Mutations in a nanobody designed against holo-[acyl-carrier-protein] synthase

The target was holo-[acyl-carrier-protein] synthase from Sulfoacidibacillus, an enzyme that attaches the phosphopantetheine arm to acyl carrier protein.

Target sequence: MVQGVDIVEIARIARLAQRSRFLKRIYTVQELALIEGVNAARRAEILAGRFAAKEAVMKAFGSLLLNFPSNAKRQLAAVDHKARSMGVSFHEIETLSHLSGAPLLRLHGEAEQIARHYKLSRFSVSLSHTREVAIAFVILS

The site was a face of beta strands bearing hydrophobic side chains and small polar ones, bordered by a loop and by a lysine from a helix. The binder was a nanobody of 114 residues.

Starting sequence: QVQLQESGGGLVQAGGSLRLSCAASGSISSFSAMGWYRQAPGKQREFVAISAGDDIKYAGSVKGRFTISRDNAKNTVYLQMNSLEPEDTAVYYCNVLDFIGEYWGQGTQVTVSA

Backbone model:
């Protein structure tokens, strides 16, 4: 079991999300479908929550790597440089909505392979927000 | 289940300081989000500060005056409130977010007199 948490300023995401290249680089088509027809404030909340979830998964993966000794960490980084942190795209970490309204976390591509390597098969996310911040907590087990 | 107990509230003159504490029962991961919210009479509950892992965020209105800190060994989060203003008068609530859910304390009253 591994955990990750991230806190994201909603205003920061709102500013970045004015650029279509940012949206296309960070979010999946299915995630972007979640903001169709919503007002600007709700749009920013949804996007910030999903951004926080992506970063929380990245932190969870980073936590797995930090459990190695420094020598082993250096050796792993040298061998795994392309496949490690830079090999996982934000698109590969996807948070959709279950019919119940609960968030549904899915991993694809390199993110999925990392989870598989560490025998992590269940992906859970909890989202919360205020007017100013979005918070995501993830468990991979 | 996580149960939260706030302490440290009270009456203070403008410009003064208070330190709030919130002790959580049970085992809390260092990755759990622990933070503070406040609610003034007739207002919606608003974010004050939050700590999660190595990450810390503050509301703009308290940045530079309030400091959140955390003692993971004691499952306790603190809010050091300096340079208090009458506008800081509110019930302050402790909050924890983990995988199971979101937990709230009962609140502690902070009153800042002019």
């Amino acid at each position: 079991m591994v955990q990750g948490v991230d806190i994201v300023e909603i205003a920061r995401i709102a500013r970045l999300a004015q650029r279509s290249r940012f949206l296309k680089r960070i979010y999946t088509v299915q995630e972007l479908a979640l903001i169709e027809g919503v007002n600007a404030a709700r749009r920013a909340e949804i996007l910030a929550g999903r951004f926080a979830a992506k970063e929380a998964v990245m932190k969870a993966f980073g936590s797995l790597l930090l459990n190695f000794p420094s020598n082993a960490k250096r050796q792993l980084a040298a061998v795994d440089h392309k496949a490690r942190s830079m090999g996982v795209s934000f698109h590969e970490i996807e948070t959709l909505s279950h019919l119940s309204g609960a968030p549904l976390l899915r991993l694809h591509g390199e993110a999925e392979q990392i989870a598989r390597h560490y025998k992590l098969s269940r992906f859970s996310v909890s989202l919360s927000h205020t007017r100013e911040v979005a918070i995501a907590f993830v468990i991979l087990s | 289940q996580v149960q939260l107990q706030e302490s440290g509230g009270g009456l203070v003159q403008a410009g003064g300081s208070l330190r709030l504490s919130c002790a959580a029962s049970g085992s809390i991961s260092s990755f759990s989000a622990m933070g503070w919210y406040r609610q003034a009479p007739g207002k919606q509950r608003e974010f004050v500060a939050i700590s999660a892992g190595d990450d810390i965020k503050y509301a703009g209105s308290v940045k530079g005056r309030f400091t959140i800190s955390r003692d993971n060994a004691k499952n306790t989060v603190y809010l050091q409130m300096n340079s208090l203003e009458p506008e800081d008068t509110a019930v302050y609530y402790c909050n924890v977010l983990d995988f199971i859910g979101e937990y709230w304390g009962q609140g502690t009253q902070v009153t800042v007199s002019a």

None of these binders was made or tested; all structures and binding effects are computed predictions. Residues are numbered sequentially along each chain, not by an antibody scheme.

In the starting model, the binder's CDR1 lay against target Gln3 and Ile135, while CDR2 gathered around target Ile7 and reached the helical Lys59. CDR3 covered target Ser124, Ser128, Ile135, Phe137 and Ile139. The binder's framework residues Tyr37 and Phe47 rested on the target loop that runs from Thr130 to Glu132.

The first variant combined Phe31 to Met, Ser32 to Leu and Ile50 to Phe. In CDR1, Phe31 had rested on target Gln3 and Ser32 had grazed Phe137; in CDR2, Ile50 had sat against target Ile7 and Ile135. Under these mutations, predicted affinity went down. The variant could not be placed on the target reliably, so its contacts were unknown. Extra bulk at positions 32 and 50 may have crowded the strands.

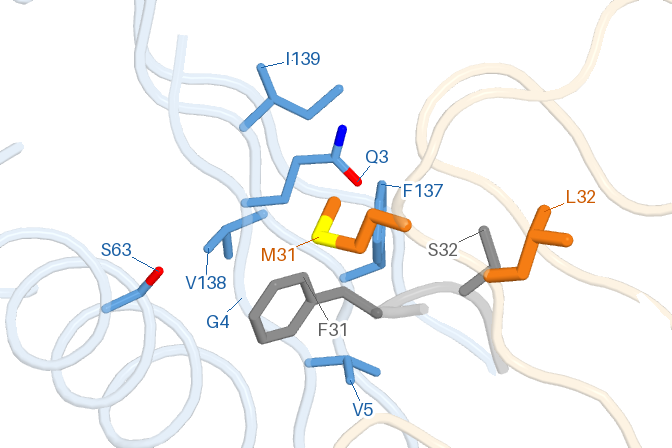
Phe31 to Met and Ser32 to Leu, overlaid on the earlier pose near target Gln3, Val5 and Phe137, with old side chains gray, new ones orange and target residues blue. Each close-up shows one of several predicted models, with close polar atoms joined by dashes; only those that persist from model to model count as bonds in the text.

Again from the starting design, the next variant changed Ile50 to Val, Ser51 to Thr and Gly53 to Leu, all in CDR2. Ile50 had contacted target Ile7 and Ile135, while Ser51 and Gly53 had only brushed Ile7 and Val5, respectively. Modelled with the target, this variant seemed a weaker binder. No dependable binding position emerged. A shorter side chain at 50 or the loss of a flexible glycine could have contributed.

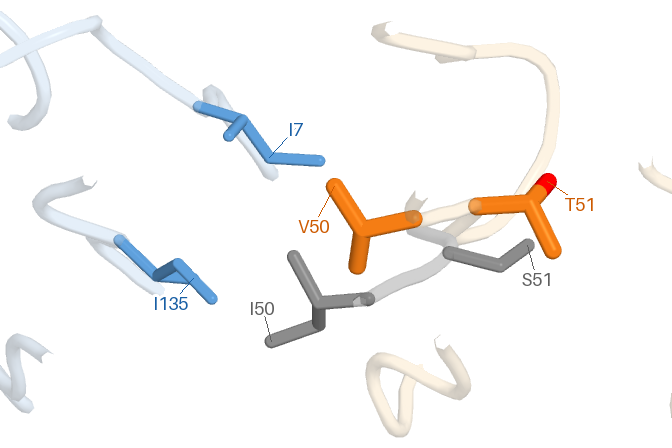
Ile50 to Val and Ser51 to Thr, beside target Ile7 and Ile135.

Phe99 to Trp enlarged a CDR3 ring that had lain on target Ser124, Phe137 and Ile139. In the prediction, this mutant looked like a wash, and it was not kept. Trp99 still met Phe137 and Ile139 but no longer Ser124, suggesting that the larger ring did much the same hydrophobic job.

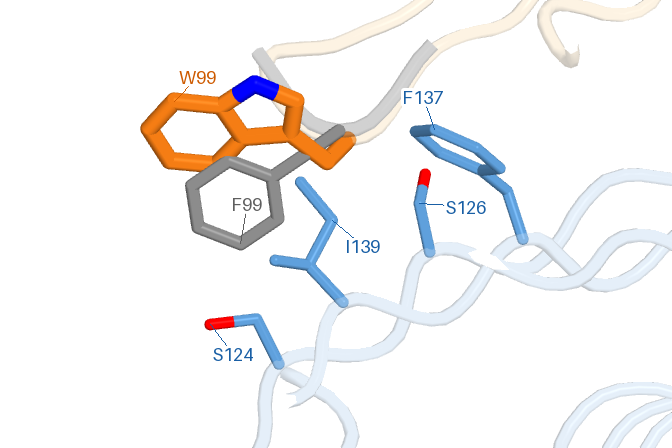
Phe99 to Trp, with target Ser124, Ser126, Phe137 and Ile139.

Asp55 to Val removed a charge from CDR2. The aspartate had touched target Ile7 and formed a salt bridge with Lys59, while sitting near the like-charged Asp6. The variant's predicted grip was looser than that of the starting design, and its placement was uncertain. Losing the salt bridge probably cost more than was gained by relieving any repulsion from Asp6.

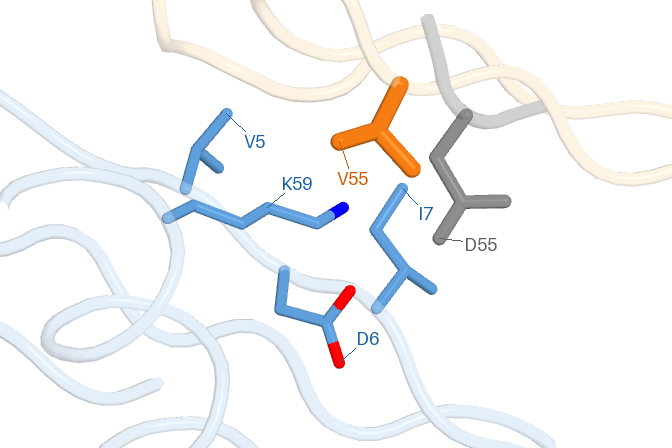
Asp55 to Val, near target Asp6, Ile7 and Lys59.

Phe31 to Gly, Ala52 to Met and Asp55 to Glu came together. Phe31 had contacted target Gln3, Ala52 had nestled against target Val5 and Ile7, and Asp55 had paired with target Lys59. With these mutations, computed affinity fell, and the model settled on no clear complex. Glutamate preserved the charge, but its longer reach, the bulk of methionine or the missing ring could each have disturbed the fit.

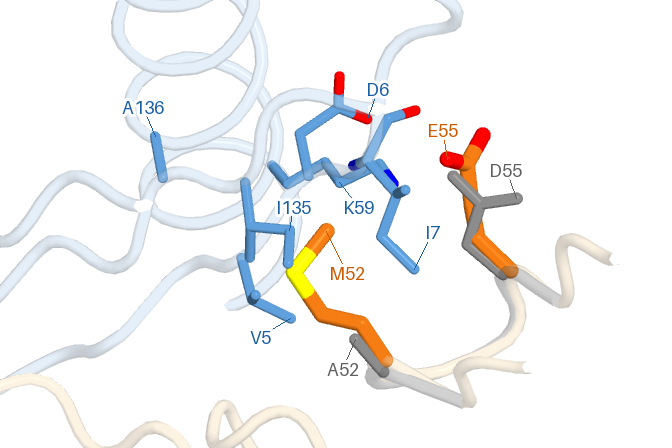
Ala52 to Met and Asp55 to Glu, overlaid on the earlier pose by target Val5, Asp6, Ile7 and Lys59.

Another variant joined Phe31 to Leu and Leu97 to Arg with Phe99 to Trp. Leu97, in CDR3, had leaned on target Ser128 and Ile135, Phe31 on target Gln3, and Phe99 on the target patch around Phe137. In modelling, it appeared to bind more weakly than the starting design, with no trustworthy contacts to inspect. Since Trp99 alone had been neutral, suspicion fell on the other mutations, particularly the charge introduced beside hydrophobic Ile135.

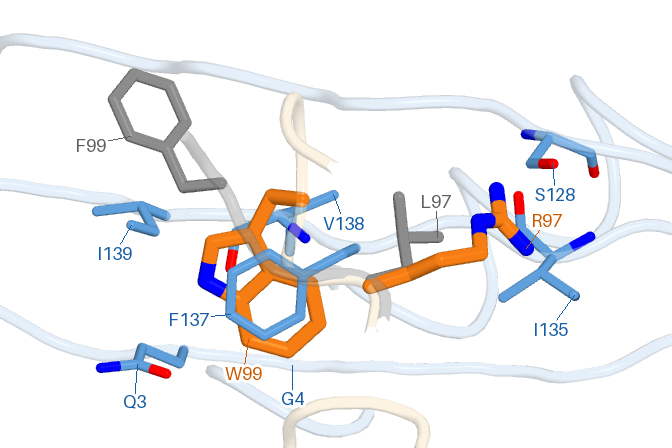
Leu97 to Arg and Phe99 to Trp, overlaid on the earlier pose with target Ser128, Ile135, Phe137 and Ile139.

Leu97 to Met, made alone, replaced the branched side chain lying on target Ser128 and Ile135 with a longer, unbranched one. This mutant looked like a large improvement in predicted binding and became the best design so far. Met97 lay against target Ile135 and Phe137. Its flexible chain may have fitted this surface more closely, and methionine sulfur often sits well beside aromatic rings. In this design, binder Phe99 also reached target Val125 and Ser126, and binder Asp55 hydrogen bonded to the backbone of target Ile7. Met97 was carried forward.

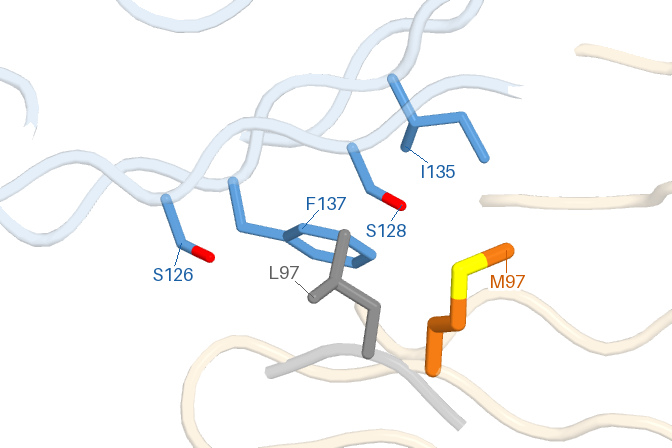
Leu97 to Met, among target Ser126, Ser128, Ile135 and Phe137.

The Met97 design then received Phe31 to Asn, Gly53 to Ala and Phe99 to Leu. Phe31 had covered target Gln3 and Gly4, Gly53 had skimmed target Val5, and Phe99 had spanned target Ser124 to Ser126, Phe137 and Ile139. The modelled grip was far looser than that of the best design so far. No reliable pose was found. Removing both aromatic rings plausibly stripped away useful packing, although the mutations could not be judged separately.

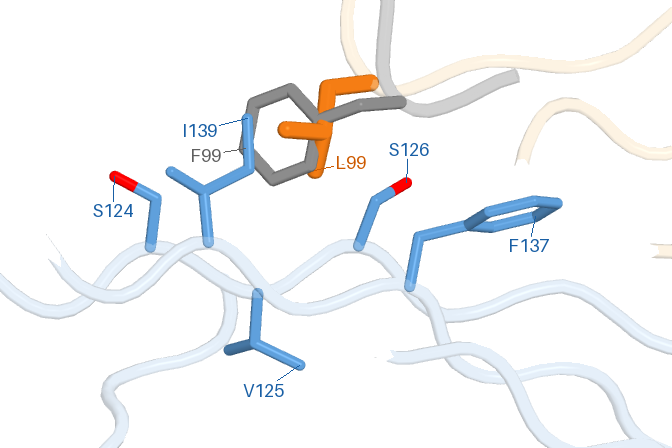
Phe99 to Leu, facing target Ser124, Val125, Ser126, Phe137 and Ile139.

The next combination was Ile50 to Val, Asp55 to Glu and Phe99 to Val. Ile50 had touched target Ile7, Asp55 had engaged target Lys59 and the Ile7 backbone, and Phe99 had covered the patch around target Phe137. Under these mutations, predicted affinity dropped sharply, and the binding geometry was unresolved. Each mutation preserved charge or hydrophobic character, which suggested that length and shape mattered too.

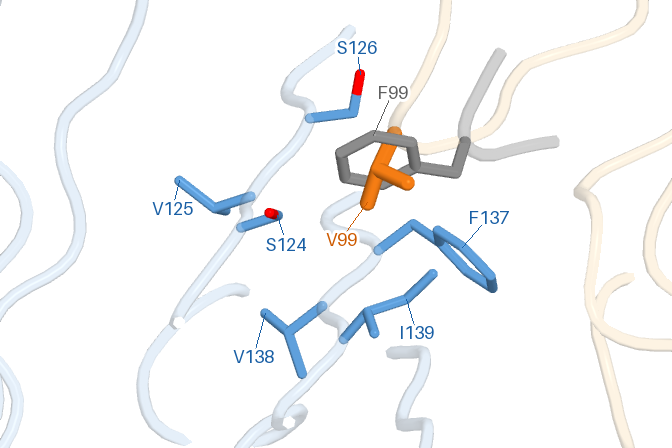
Phe99 to Val, with target Ser124, Ser126, Phe137 and Ile139.

Asp55 to Tyr, Ala59 to His and Met97 to Val followed. Asp55 had bridged to target Lys59, binder Ala59 in CDR2 had just reached target Glu132, and Met97 had rested on target Ile135 and Phe137. Modelled in complex, this variant seemed a much weaker binder and had no convincing placement. The lost salt bridge and the shorter reach at 97 were both plausible causes.

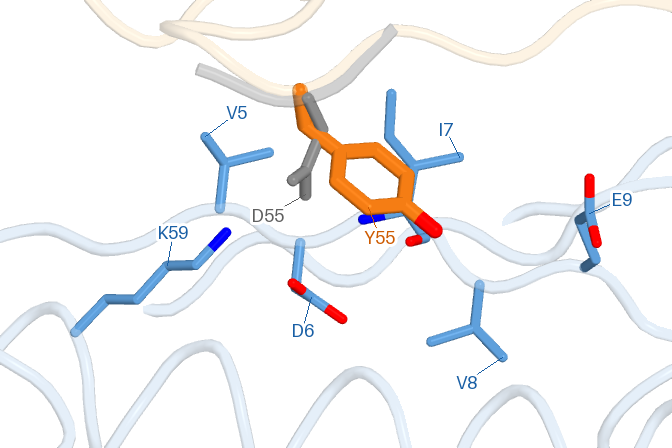
Asp55 to Tyr, overlaid on the earlier pose near target Asp6, Ile7, Glu9 and Lys59.

Ile50 to Ser put a small hydroxyl side chain where isoleucine had pressed against target Ile7. By prediction, the mutant looked like a large step backward. Its contacts could not be established, but this lone mutation implied that Ile7 needed a hydrophobic partner here, which serine was too short and polar to be.

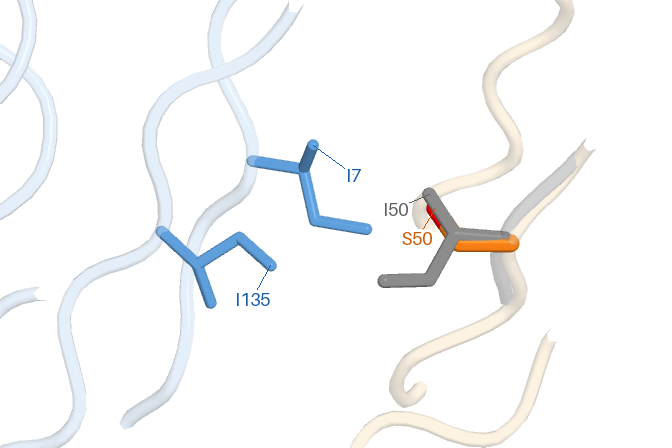
Ile50 to Ser, overlaid on the earlier pose beside target Ile7 and Ile135.

Ile50 to Val, now on its own, trimmed a single carbon from the same partner of target Ile7. The variant's computed grip was looser than that of the best design so far. Val50 still contacted Ile7, so the contacts alone did not explain the loss. Slightly poorer filling of the space would be consistent with valine costing less than serine had.

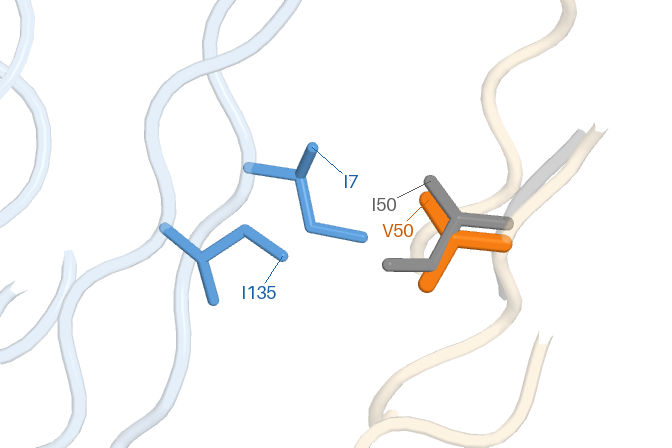
Ile50 to Val, next to target Ile7 and Ile135.

Phe31 to Ile, Asp55 to Ala and Met97 to Arg altered all three CDRs. The old residues had met target Gln3 and Gly4, target Ile7 and Lys59, and target Ile135 and Phe137, respectively. With these mutations, expected affinity went far down, and the model offered no secure arrangement. The variant gave up the salt bridge and brought a charge to a hydrophobic patch; either could have hurt, as could losing the ring at 31.

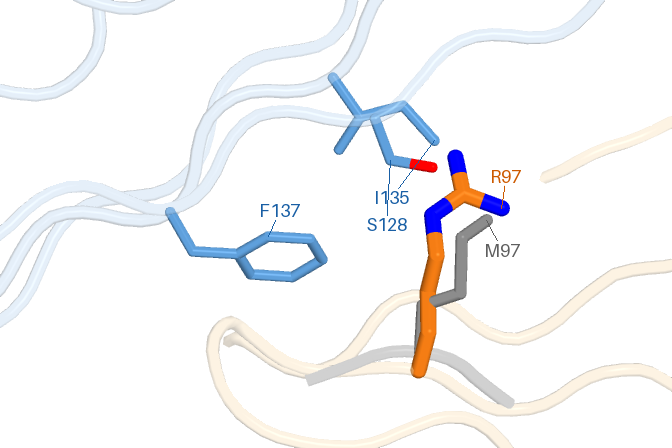
Met97 to Arg, overlaid on the earlier pose with target Ser128, Ile135 and Phe137.

Phe99 to Trp was then made in the Met97 design, where the phenylalanine had touched target Ser124, Val125, Ser126, Phe137 and Ile139. This variant seemed a weaker binder in the modelled complex. Trp99 retained only Ser126 and Ile139, and binder Phe47 came away from target Thr130. The same mutation had been neutral in the starting design; with phenylalanine now more fully seated, a larger ring probably had more to disturb.

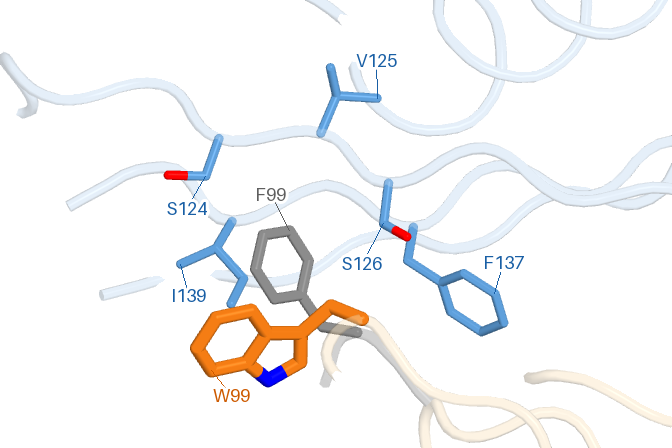
Phe99 to Trp, against target Ser124, Val125, Ser126, Phe137 and Ile139.

Glu102 to Gln neutralized a CDR3 residue that had hydrogen bonded to target Ser128 at the start but had no stable contact in the Met97 design. The mutant looked like an improvement in predicted binding and became the best design so far, carrying Met97 and Gln102 forward. Gln102 itself only brushed target Ser128, His129 and Thr130. In the binder's framework, however, Tyr37 gained a hydrogen bond to target Thr130, Gln44 met target Arg131, and Arg45 made a backbone hydrogen bond with that same arginine. Binder Ala33 lost its packing against target Phe137, as did Phe47 against target Thr130. Removing an unpaired charge may have let the framework settle differently against the loop.

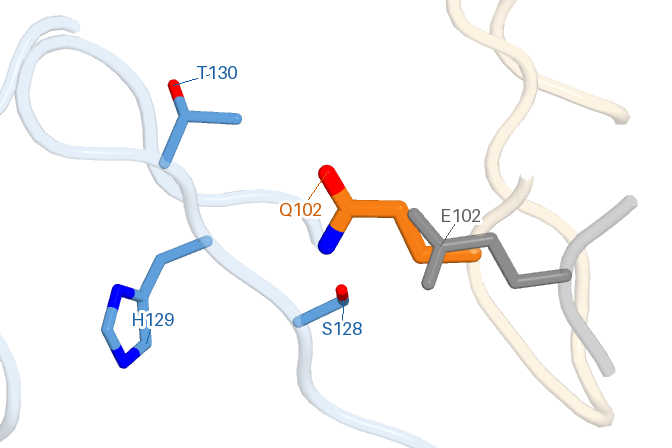
Glu102 to Gln, near target Ser128, His129 and Thr130.

Onto that design came Phe31 to Tyr, Ala33 to Gly and Asp98 to Asn. Phe31 had lain on target Gln3 and Val5. Ala33, in CDR1, had lightly touched target Ile135 and Phe137, and Asp98, in CDR3, had grazed target Ser126 and Phe137. The predicted grip was tighter than before, and all three mutations were kept. Tyr31 contacted target Gly4 as well as Gln3 and Val5, while Gly33 and Asn98 kept the same faint contacts and Met97 stopped packing against target Phe137. The tyrosine's wider coverage or the removal of another unpaired charge might have helped, but no mutation was isolated and the contacts gave no clear explanation.

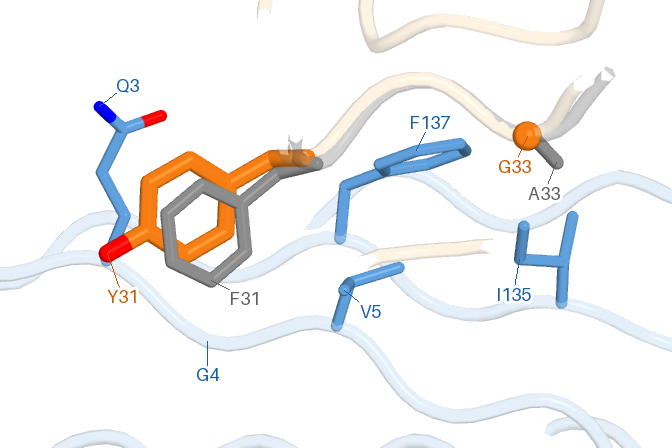
Phe31 to Tyr and Ala33 to Gly, with target Gln3, Gly4, Val5, Ile135 and Phe137.

That variant was the best overall. It differed from the start by Phe31 to Tyr, Ala33 to Gly, Leu97 to Met, Asp98 to Asn and Glu102 to Gln, and it was predicted to bind far better, through a confidently modelled interface.

Final sequence: QVQLQESGGGLVQAGGSLRLSCAASGSISSYSGMGWYRQAPGKQREFVAISAGDDIKYAGSVKGRFTISRDNAKNTVYLQMNSLEPEDTAVYYCNVMNFIGQYWGQGTQVTVSA

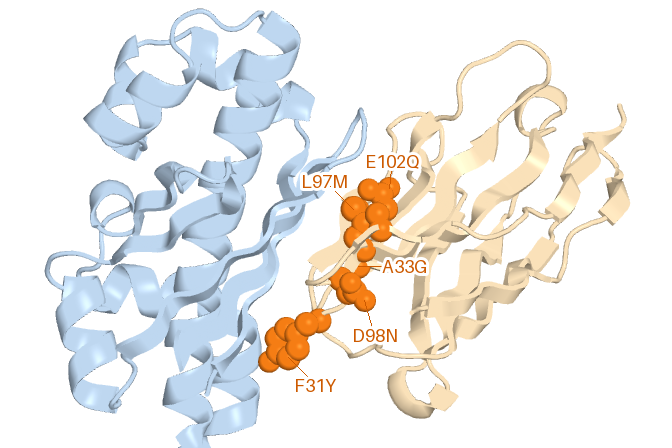
The whole final complex, with the target pale blue, the binder pale orange and side chains that differ from the start as orange spheres.

The predictions favored closely fitted hydrophobic side chains across the target's strands. In CDR3, that meant a flexible Met97, finally lying on target Ser128, Thr130 and Ile135, and Phe99 spanning target Ser124 to Ser126, Phe137 and Ile139, with a backbone hydrogen bond to Ser126. In CDR2, it meant a full-sized Ile50 against target Ile7, accompanied by Ala52 and Lys57, and Asp55 engaging target Lys59 and the Ile7 backbone. Every retained design had an aromatic residue at 31 over target Gln3. Toward the loop, the predictions preferred neutral Gln102, which ended up hydrogen bonded to target Ser128, while framework Tyr37, Arg45, Phe47 and Trp104 held target Thr130 to Val133.

The predictions disfavored shrinking binder Ile50 or replacing Asp55 with valine, and tryptophan at 99 was neutral at best. Arginine or valine at 97, aliphatic residues at 99, nonaromatic residues at 31 and other replacements of Asp55 appeared only in combinations predicted to bind more weakly, so the case for avoiding each was less certain.